# Fitting a nanobody to an Acinetobacter Abi protein

A histidine stood on a helix of the target, an Abi family protein from Acinetobacter, with lysines on either side. The starting nanobody rested its CDR2 and CDR3 loops against it, while acidic side chains paired with the target's lysines.

Target sequence: MLKPYNKKPLSYAKQVHHLQSKGLSIHNVAWAEGILAKYGYYRLSAYWYPYRIRSGNNVLDRFKPGTSFEKIVQLYEFDTELRLQIFGAIEIIETFYERN

Starting nanobody: QVQLQESGGGLVQAGGSLRLSCTTSGFIPSSSEISWFRQAPGEEREFVGAIILGTRFTDYADSVKGRFTISRDNAKNTFYLQMNSLKTEDTAVYYCAKLRDDKIGYEPEDYAYWGQGTQVTVSS

A model of the two together, with the target as the first chain:
């Protein structure tokens, strides 16, 4: 009999504390937990990585002063909406060329 | 470069208590996460609990919640695992480890720096 799998799931509260410990401002924790549940930690991380402090060739494990989770979410949602509009436009163009 | 060393392991009767120490060398930023893992013979390393230094957020495996407590010394180079109400299934080698800067999970492969371990044996 195999021993039961004992992995600890990663809570949204831990994710918020992790980000705050690195200097990311989060004004509404309950909302931020909901956002992390909705979009996913690793998907959002692509949008906050550029706001990490740089020292020479290294990216430090802290955020630039003034970086907020709210700003990161705005960037993610803007980028997502932009991609949807561009994808829609490409599909219309492809349909036109296929008919002509 | 961070080095970690565990101490305080030993033999204890079931129902007893034991406090493990993890001493770190070098500077550890407040953003760091230190975790305890354990490994029984023939088993994989198992997450026990974690502390995020700057916020003092703690988290525990369900199997130890309410019995184990992680804390930090005010001198800031030592972390403790207080183990109360010990059970025979708590018998293992206990390790402390530091999470890689770009990781957030509790998987052993997410940890970059490991101590050598300290044996805890709980007799019935």
């Amino acid at each position: 009999m195999l021993k039961p799998y004992n992995k600890k799931p990663l809570s949204y509260a831990k994710q918020v504390h992790h980000l705050q410990s690195k200097g990311l401002s989060i004004h509404n924790v309950a909302w931020a937990e909901g956002i992390l549940a909705k979009y996913g930690y690793y998907r959002l991380s692509a949008y906050w990585y550029p706001y990490r402090i740089r020292s020479g060739n290294n990216v430090l494990d802290r955020f630039k002063p003034g970086t907020s989770f709210e700003k990161i979410v705005q960037l993610y949602e803007f980028d997502t909406e932009l991609r949807l509009q561009i994808f829609g436009a490409i599909e219309i163009i492809e349909t036109f060329y296929e008919r002509n | 470069q961070v080095q970690l060393q565990e101490s305080g392991g030993g033999l204890v009767q079931a129902g007893g208590s034991l406090r493990l120490s993890c001493t770190t060398s070098g500077f550890i930023p407040s953003s760091s996460e230190i975790s305890w893992f354990r490994q029984a013979p023939g088993e994989e390393r198992e997450f026990v609990g974690a502390i995020i230094l700057g916020t003092r957020f703690t988290d525990y495996a369900d199997s130890v919640k309410g019995r184990f407590t992680i804390s930090r010394d005010n001198a800031k180079n030592t972390f403790y695992l207080q183990m109360n109400s010990l059970k025979t299934e708590d018998t293992a080698v206990y390790y402390c480890a530091k999470l890689r800067d770009d990781k957030i999970g509790y998987e052993p492969e997410d940890y970059a720096y490991w101590g050598q371990g300290t044996q805890v044996t709980v007799s019935s």

Every structure and binding verdict here was predicted by computer rather than measured. A script made replacements in the best design so far, called the incumbent. Replacements always name nanobody residues, numbered sequentially rather than by an antibody scheme.

## Design 1: F57->G + I104->M

In CDR2, F57 lay against the target's A13, K14 and H17. In CDR3, I104 nestled among target L10, K14, Q15, H18 and Y41, with a backbone hydrogen bond to K14. The model rated this design far less likely to bind and could not place it reliably. Losing the aromatic ring may have hurt, but neither replacement was tested alone.

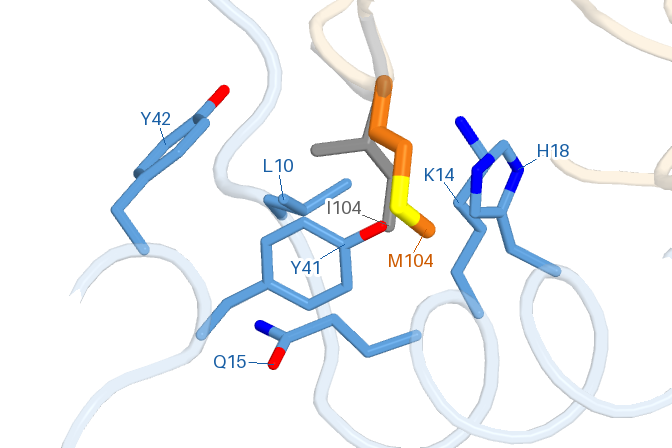
I104->M laid onto the earlier pose, with the old side chain gray, the new one orange, and target residues including L10, H18 and Y41 blue. Here and below, any dashes link polar atoms that lie close in one sampled model; only those that persist from model to model count as bonds in the text.

## Design 2: T55->I + Y106->F

T55 touched target S21, and Y106 leaned on target K8, L10 and K14. Predicted binding became far less likely, and no dependable pose emerged. Each replacement removed a hydroxyl, but neither hydroxyl had shown a hydrogen bond to the target, leaving the drop unexplained.

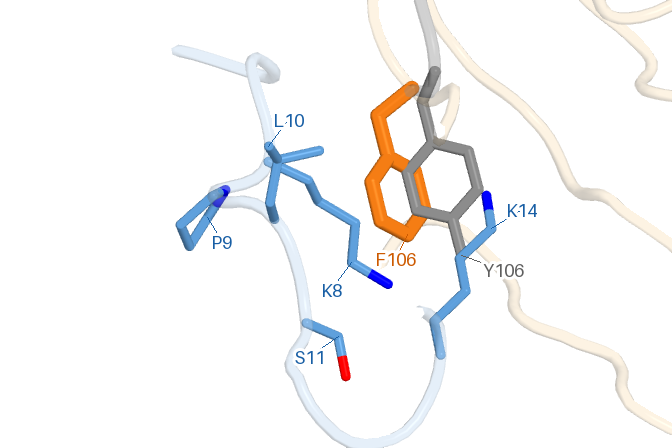
Y106->F beside target K8, L10 and K14.

## Design 3: S30->D + G54->L

S30 in CDR1 grazed target R62, while G54 in CDR2 had no lasting partner. This design was more likely to bind, by the model, and became the incumbent. L54 took over from T55 against target S21, and D30 made no steady contact. Added packing may have helped, as might negative charge near a basic surface.

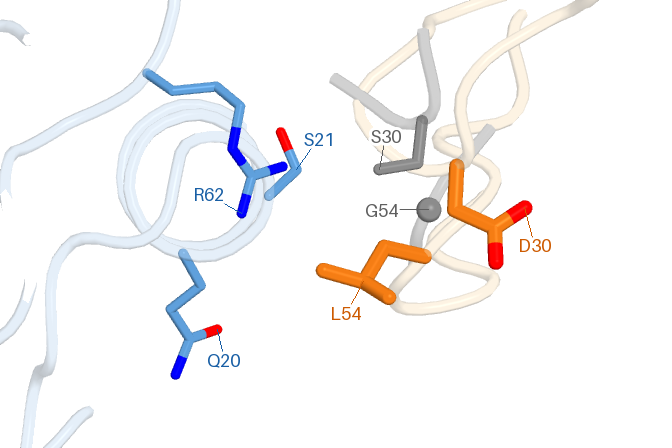
G54->L and S30->D with target Q20, S21 and R62.

## Design 4: D101->F + I104->F

D101 in CDR3 sat against target D61, a like charge, and I104 occupied the target pocket of L10, Q15, H18 and Y41. The model found the pair far less likely to bind. Without a trustworthy pose, crowding by a new ring was only a guess.

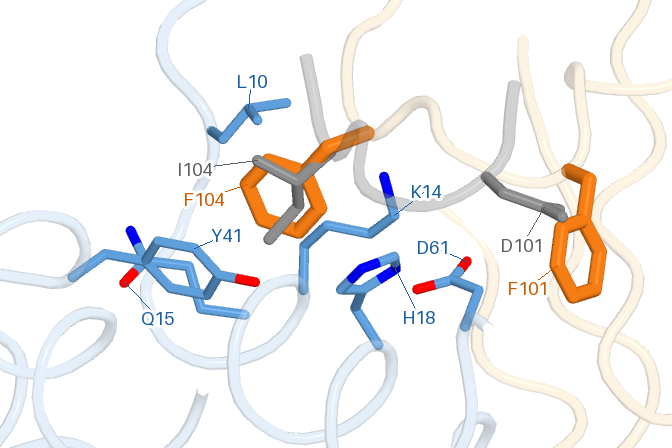
I104->F and D101->F with target L10, H18, Y41 and D61.

## Design 5: F57->Y + I104->F

F57 covered target A13, K14 and H17, beside the pocket holding I104. Binding was less likely, by the model. Y57 kept its packing and added a hydrogen bond to target S11, but F104 lost target Y41 and the backbone bond to K14, suggesting that the ring fitted poorly.

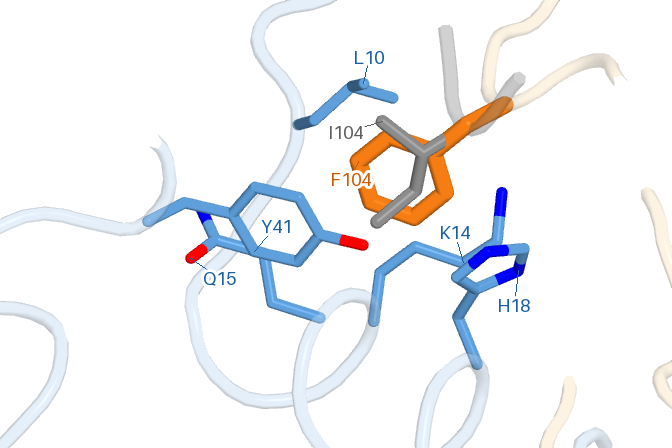
I104->F among target K14, H18 and Y41.

## Design 6: S31->G + I104->F

S31 in CDR1 made a backbone hydrogen bond to target K22, as I104 did to target K14. The prediction again fell below the incumbent's. G31 only brushed target S21 and K22, while F104 packed in the pocket without the backbone bond. The nanobody's F47, I52 and Y106 also lost contacts, hinting at a looser fit.

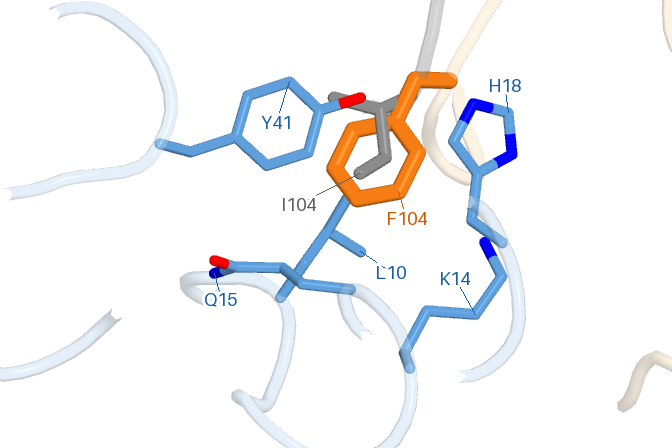
I104->F with target L10, K14 and Q15.

## Design 7: I104->D + Y106->W

I104 and Y106 both rested on target L10, with Y106 also reaching K8 and K14. Modelled binding was far less likely, with no convincing placement. Burying a carboxylate is costly, and tryptophan needs extra room, so either could have contributed.

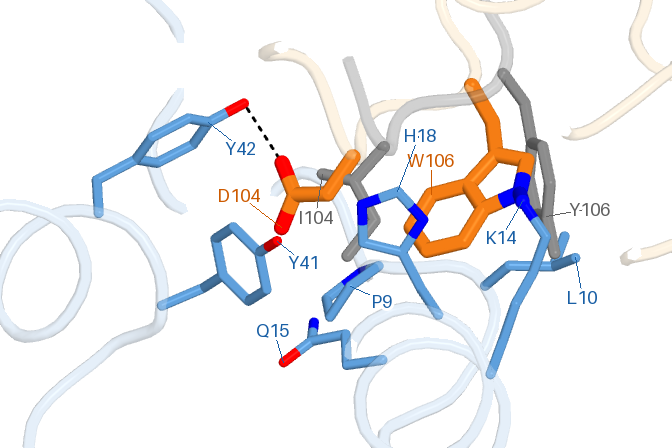
I104->D and Y106->W near target L10, K14 and Y41.

## Design 8: L54->G + I104->L

L54 touched target S21, and I104's neighbours included target Q15. The model judged this design less likely to bind. G54 lost its hold on the target, and L104 kept the backbone bond but missed Q15. Both losses of packing plausibly mattered.

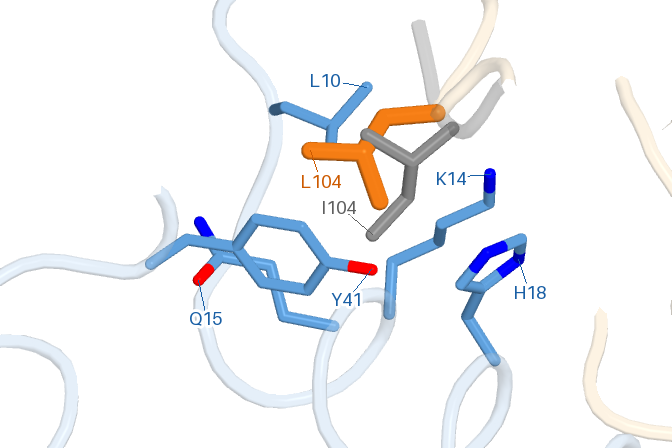
I104->L among target L10, Q15 and H18.

## Design 9: D30->R + I104->L

D30 had no stable partner, whereas I104 filled its pocket. The result was less likely to bind, by the model. R30 found no partner either, and L104 again missed target Q15. Leucine's different branching may have been responsible, or positive charge near target R62.

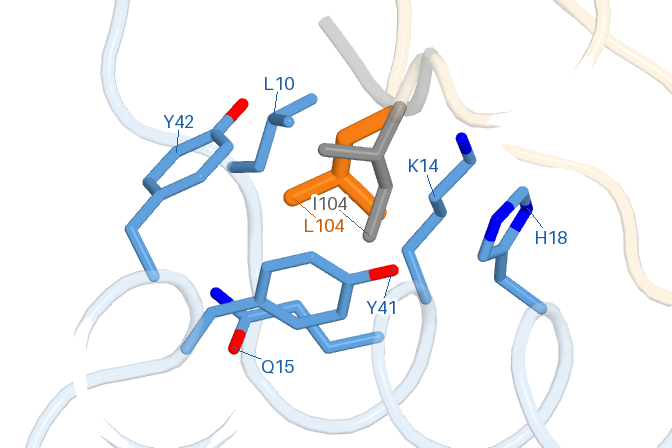
I104->L with target Q15, Y41 and Y42.

## Design 10: I52->F + D101->F

I52 in CDR2 contacted target K14, H17 and H18, and D101 still faced the acidic target D61. Binding became more likely in the model, making this the incumbent.

The pose shifted. F52 settled on target H18 and S21, while F101 packed against target K22, R52, D61 and F63, with a backbone bond to K22. I104's backbone now bonded to target Y42, and the salt bridge from nanobody E33 to target K14 disappeared. Trading repulsion for aromatic packing probably helped, though F52's share was unknown. F101 had also appeared in design 4, so its value apparently depended on the accompanying replacement.

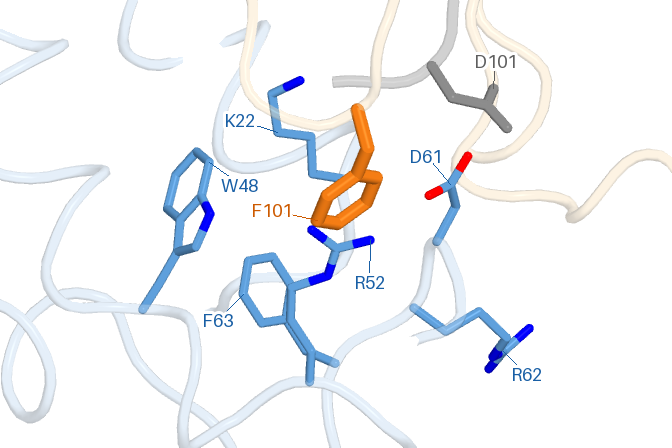
D101->F among target K22, R52, D61 and F63.

## Design 11: K103->G + I104->F

K103 lay on target Y42 and made a backbone bond to target K22, while I104's pocket now included Y42. By the model, this design was far less likely to bind and had no settled pose. Glycine may have loosened CDR3, or the ring may have crowded the pocket.

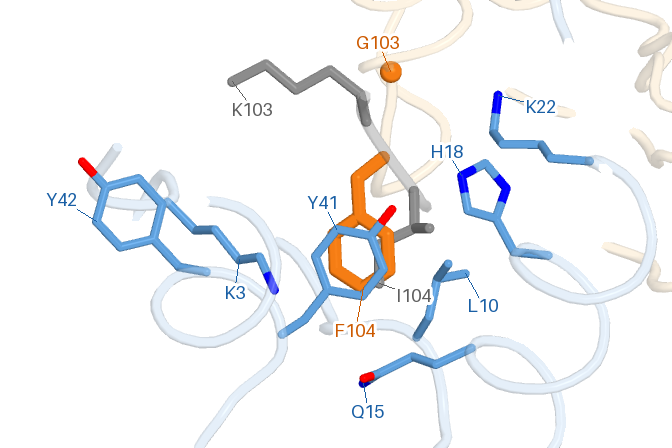
I104->F and K103->G with target H18, K22 and Y42.

## Design 12: D102->Y + P108->A

In CDR3, D102 touched target W48 and made a backbone bond to target Y41, while P108 had no consistent contact. The computed likelihood of binding fell sharply, leaving no reliable complex. Tyrosine may have been too bulky, or proline may have supported the loop's shape.

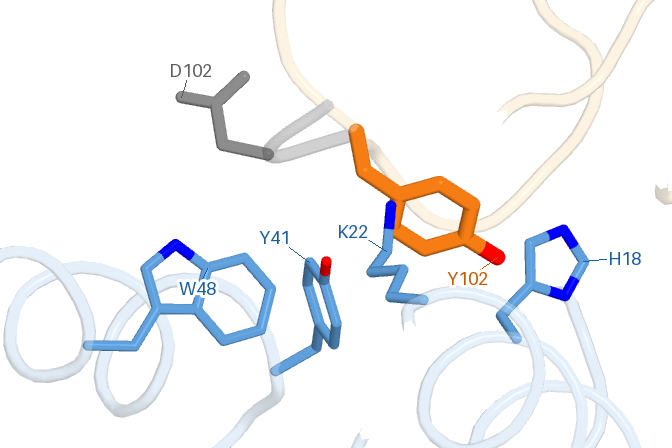
D102->Y laid onto the earlier pose, near target Y41 and W48.

## Design 13: S31->G + I104->F

Design 6's replacements returned in the shifted pose, where S31 touched target K22 and bonded to the backbone of target D61, and I104 lay against target Y42. Now the model called binding far less likely and offered no firm placement. Every design containing F104 had lost ground, pointing to the ring as the likelier cause.

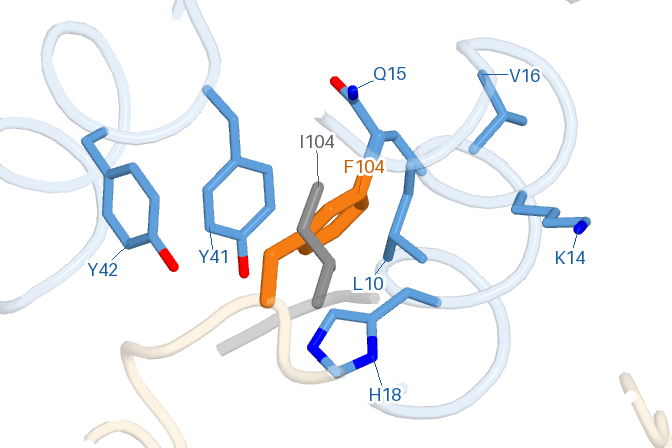
I104->F among target L10, H18, Y41 and Y42.

## Design 14: S31->G + F57->Y

S31 contacted target K22 and D61, and F57 rested on target H17. This pair was more likely to bind, by the model, and was carried forward. G31 formed a backbone-to-backbone hydrogen bond with D61, while Y57 stayed on H17. Nearby, nanobody P29 reached target D61, D30 formed a salt bridge with target R62, and L54 touched that arginine too. Glycine perhaps let CDR1 settle closer to this target loop, though its effect was not isolated.

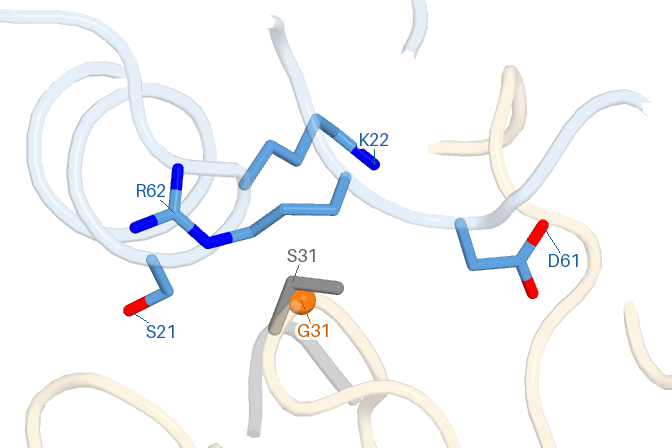
S31->G beside target K22, D61 and R62.

## Design 15: F101->D + I104->L

F101 packed among target K22, R52, D61, R62 and F63, and I104 held its pocket. Predicted binding was far less likely. L104 preserved the pocket contacts. D101 gained a salt bridge to target R52 but surrendered the ring's packing and faced D61's charge again, while nanobody G31 and D102 lost hydrogen bonds. Position 101 therefore looked the likelier source of the damage.

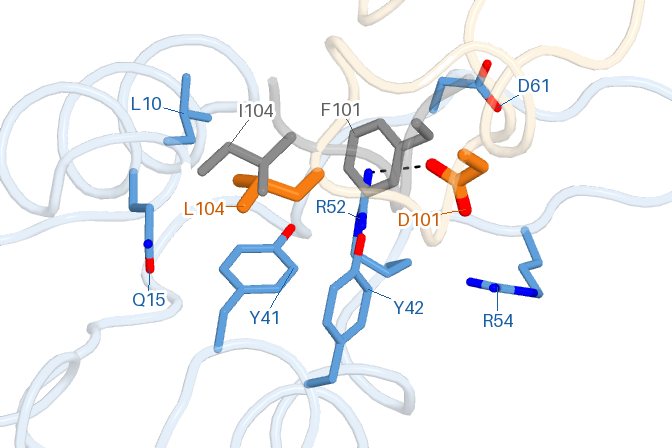
I104->L and F101->D with target Y41, Y42, R52 and D61.

## Design 16: D30->E + I104->M

D30 paired with target R62, and I104 touched target L10, Q15, H18, Y41 and Y42. The model found this design about as likely to bind, so the incumbent stayed. E30 kept the salt bridge, and M104 filled much the same pocket, also reaching target P9. Conserving charge and flexible hydrophobic bulk apparently sufficed.

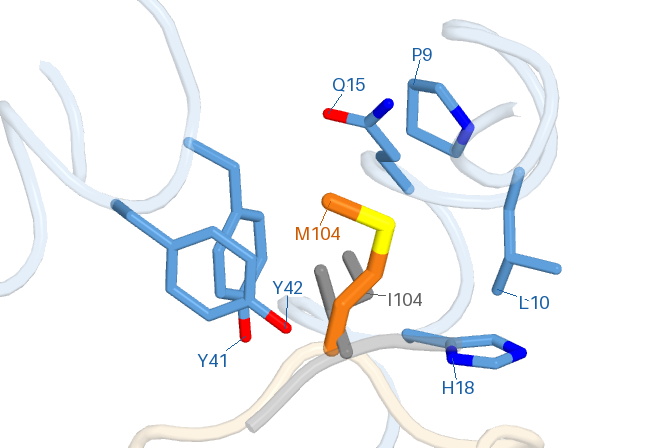
I104->M among target P9, L10, Y41 and Y42.

## Design 17: D30->F + G105->K

D30 held its salt bridge to target R62, while G105 in CDR3 skimmed target L10 and H18. Binding was far less likely, by the model, and no credible pose remained. Phenylalanine could not supply the charge pair, and lysine may have lacked room.

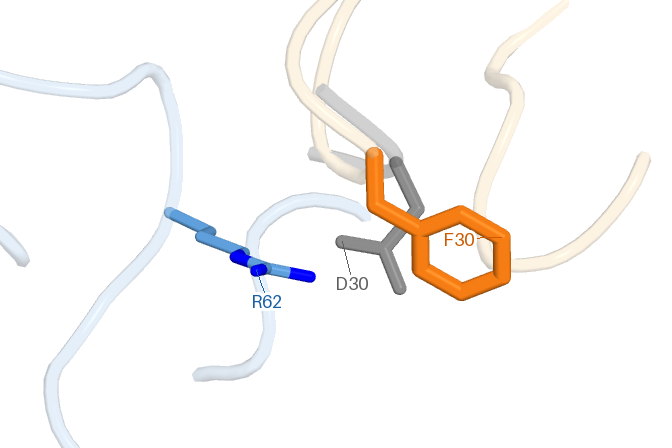
D30->F beside target R62.

## What the predictions favor

Design 14 was the best overall, carrying S30->D + S31->G + I52->F + G54->L + F57->Y + D101->F. The model rated it far more likely to bind than the start, with moderate confidence in its interface.

Final nanobody: QVQLQESGGGLVQAGGSLRLSCTTSGFIPDGSEISWFRQAPGEEREFVGAIFLLTRYTDYADSVKGRFTISRDNAKNTFYLQMNSLKTEDTAVYYCAKLRFDKIGYEPEDYAYWGQGTQVTVSS

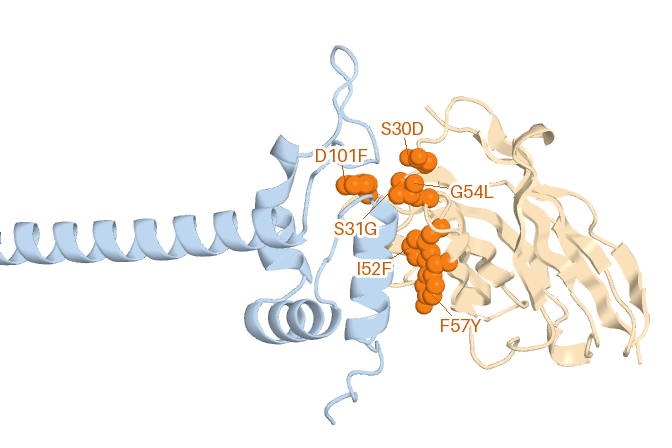
The final complex, with the target pale blue, the nanobody pale orange and side chains changed from the start as orange spheres.

Because replacements came in pairs, preferences at single positions remained inferences. In CDR3, the predictions favored an aromatic ring at 101 against target K22, R52 and F63, and aspartate at 102, bonding to target W48 and R52. Position 104 suited a hydrophobic, nonaromatic side chain between target L10, H18, Y41 and Y42. Isoleucine served there, methionine was tolerated in the later pose, and leucine appeared only in losing designs. Tyrosine at 106 completed the patch with a hydrogen bond to target H18.

In CDR1, the model favored an acid at 30 for target R62 and glycine at 31 against target D61's backbone. In CDR2, it favored aromatics at 52 and 57 and leucine at 54 along the target helix bearing H17, H18 and S21, with T55 hydrogen-bonding to S21.

The predictions argued against an acid at 101 beside target D61, a ring or charge at 104, bulk at 102 or 105, and stripping 54, 57 or 103 down to glycine.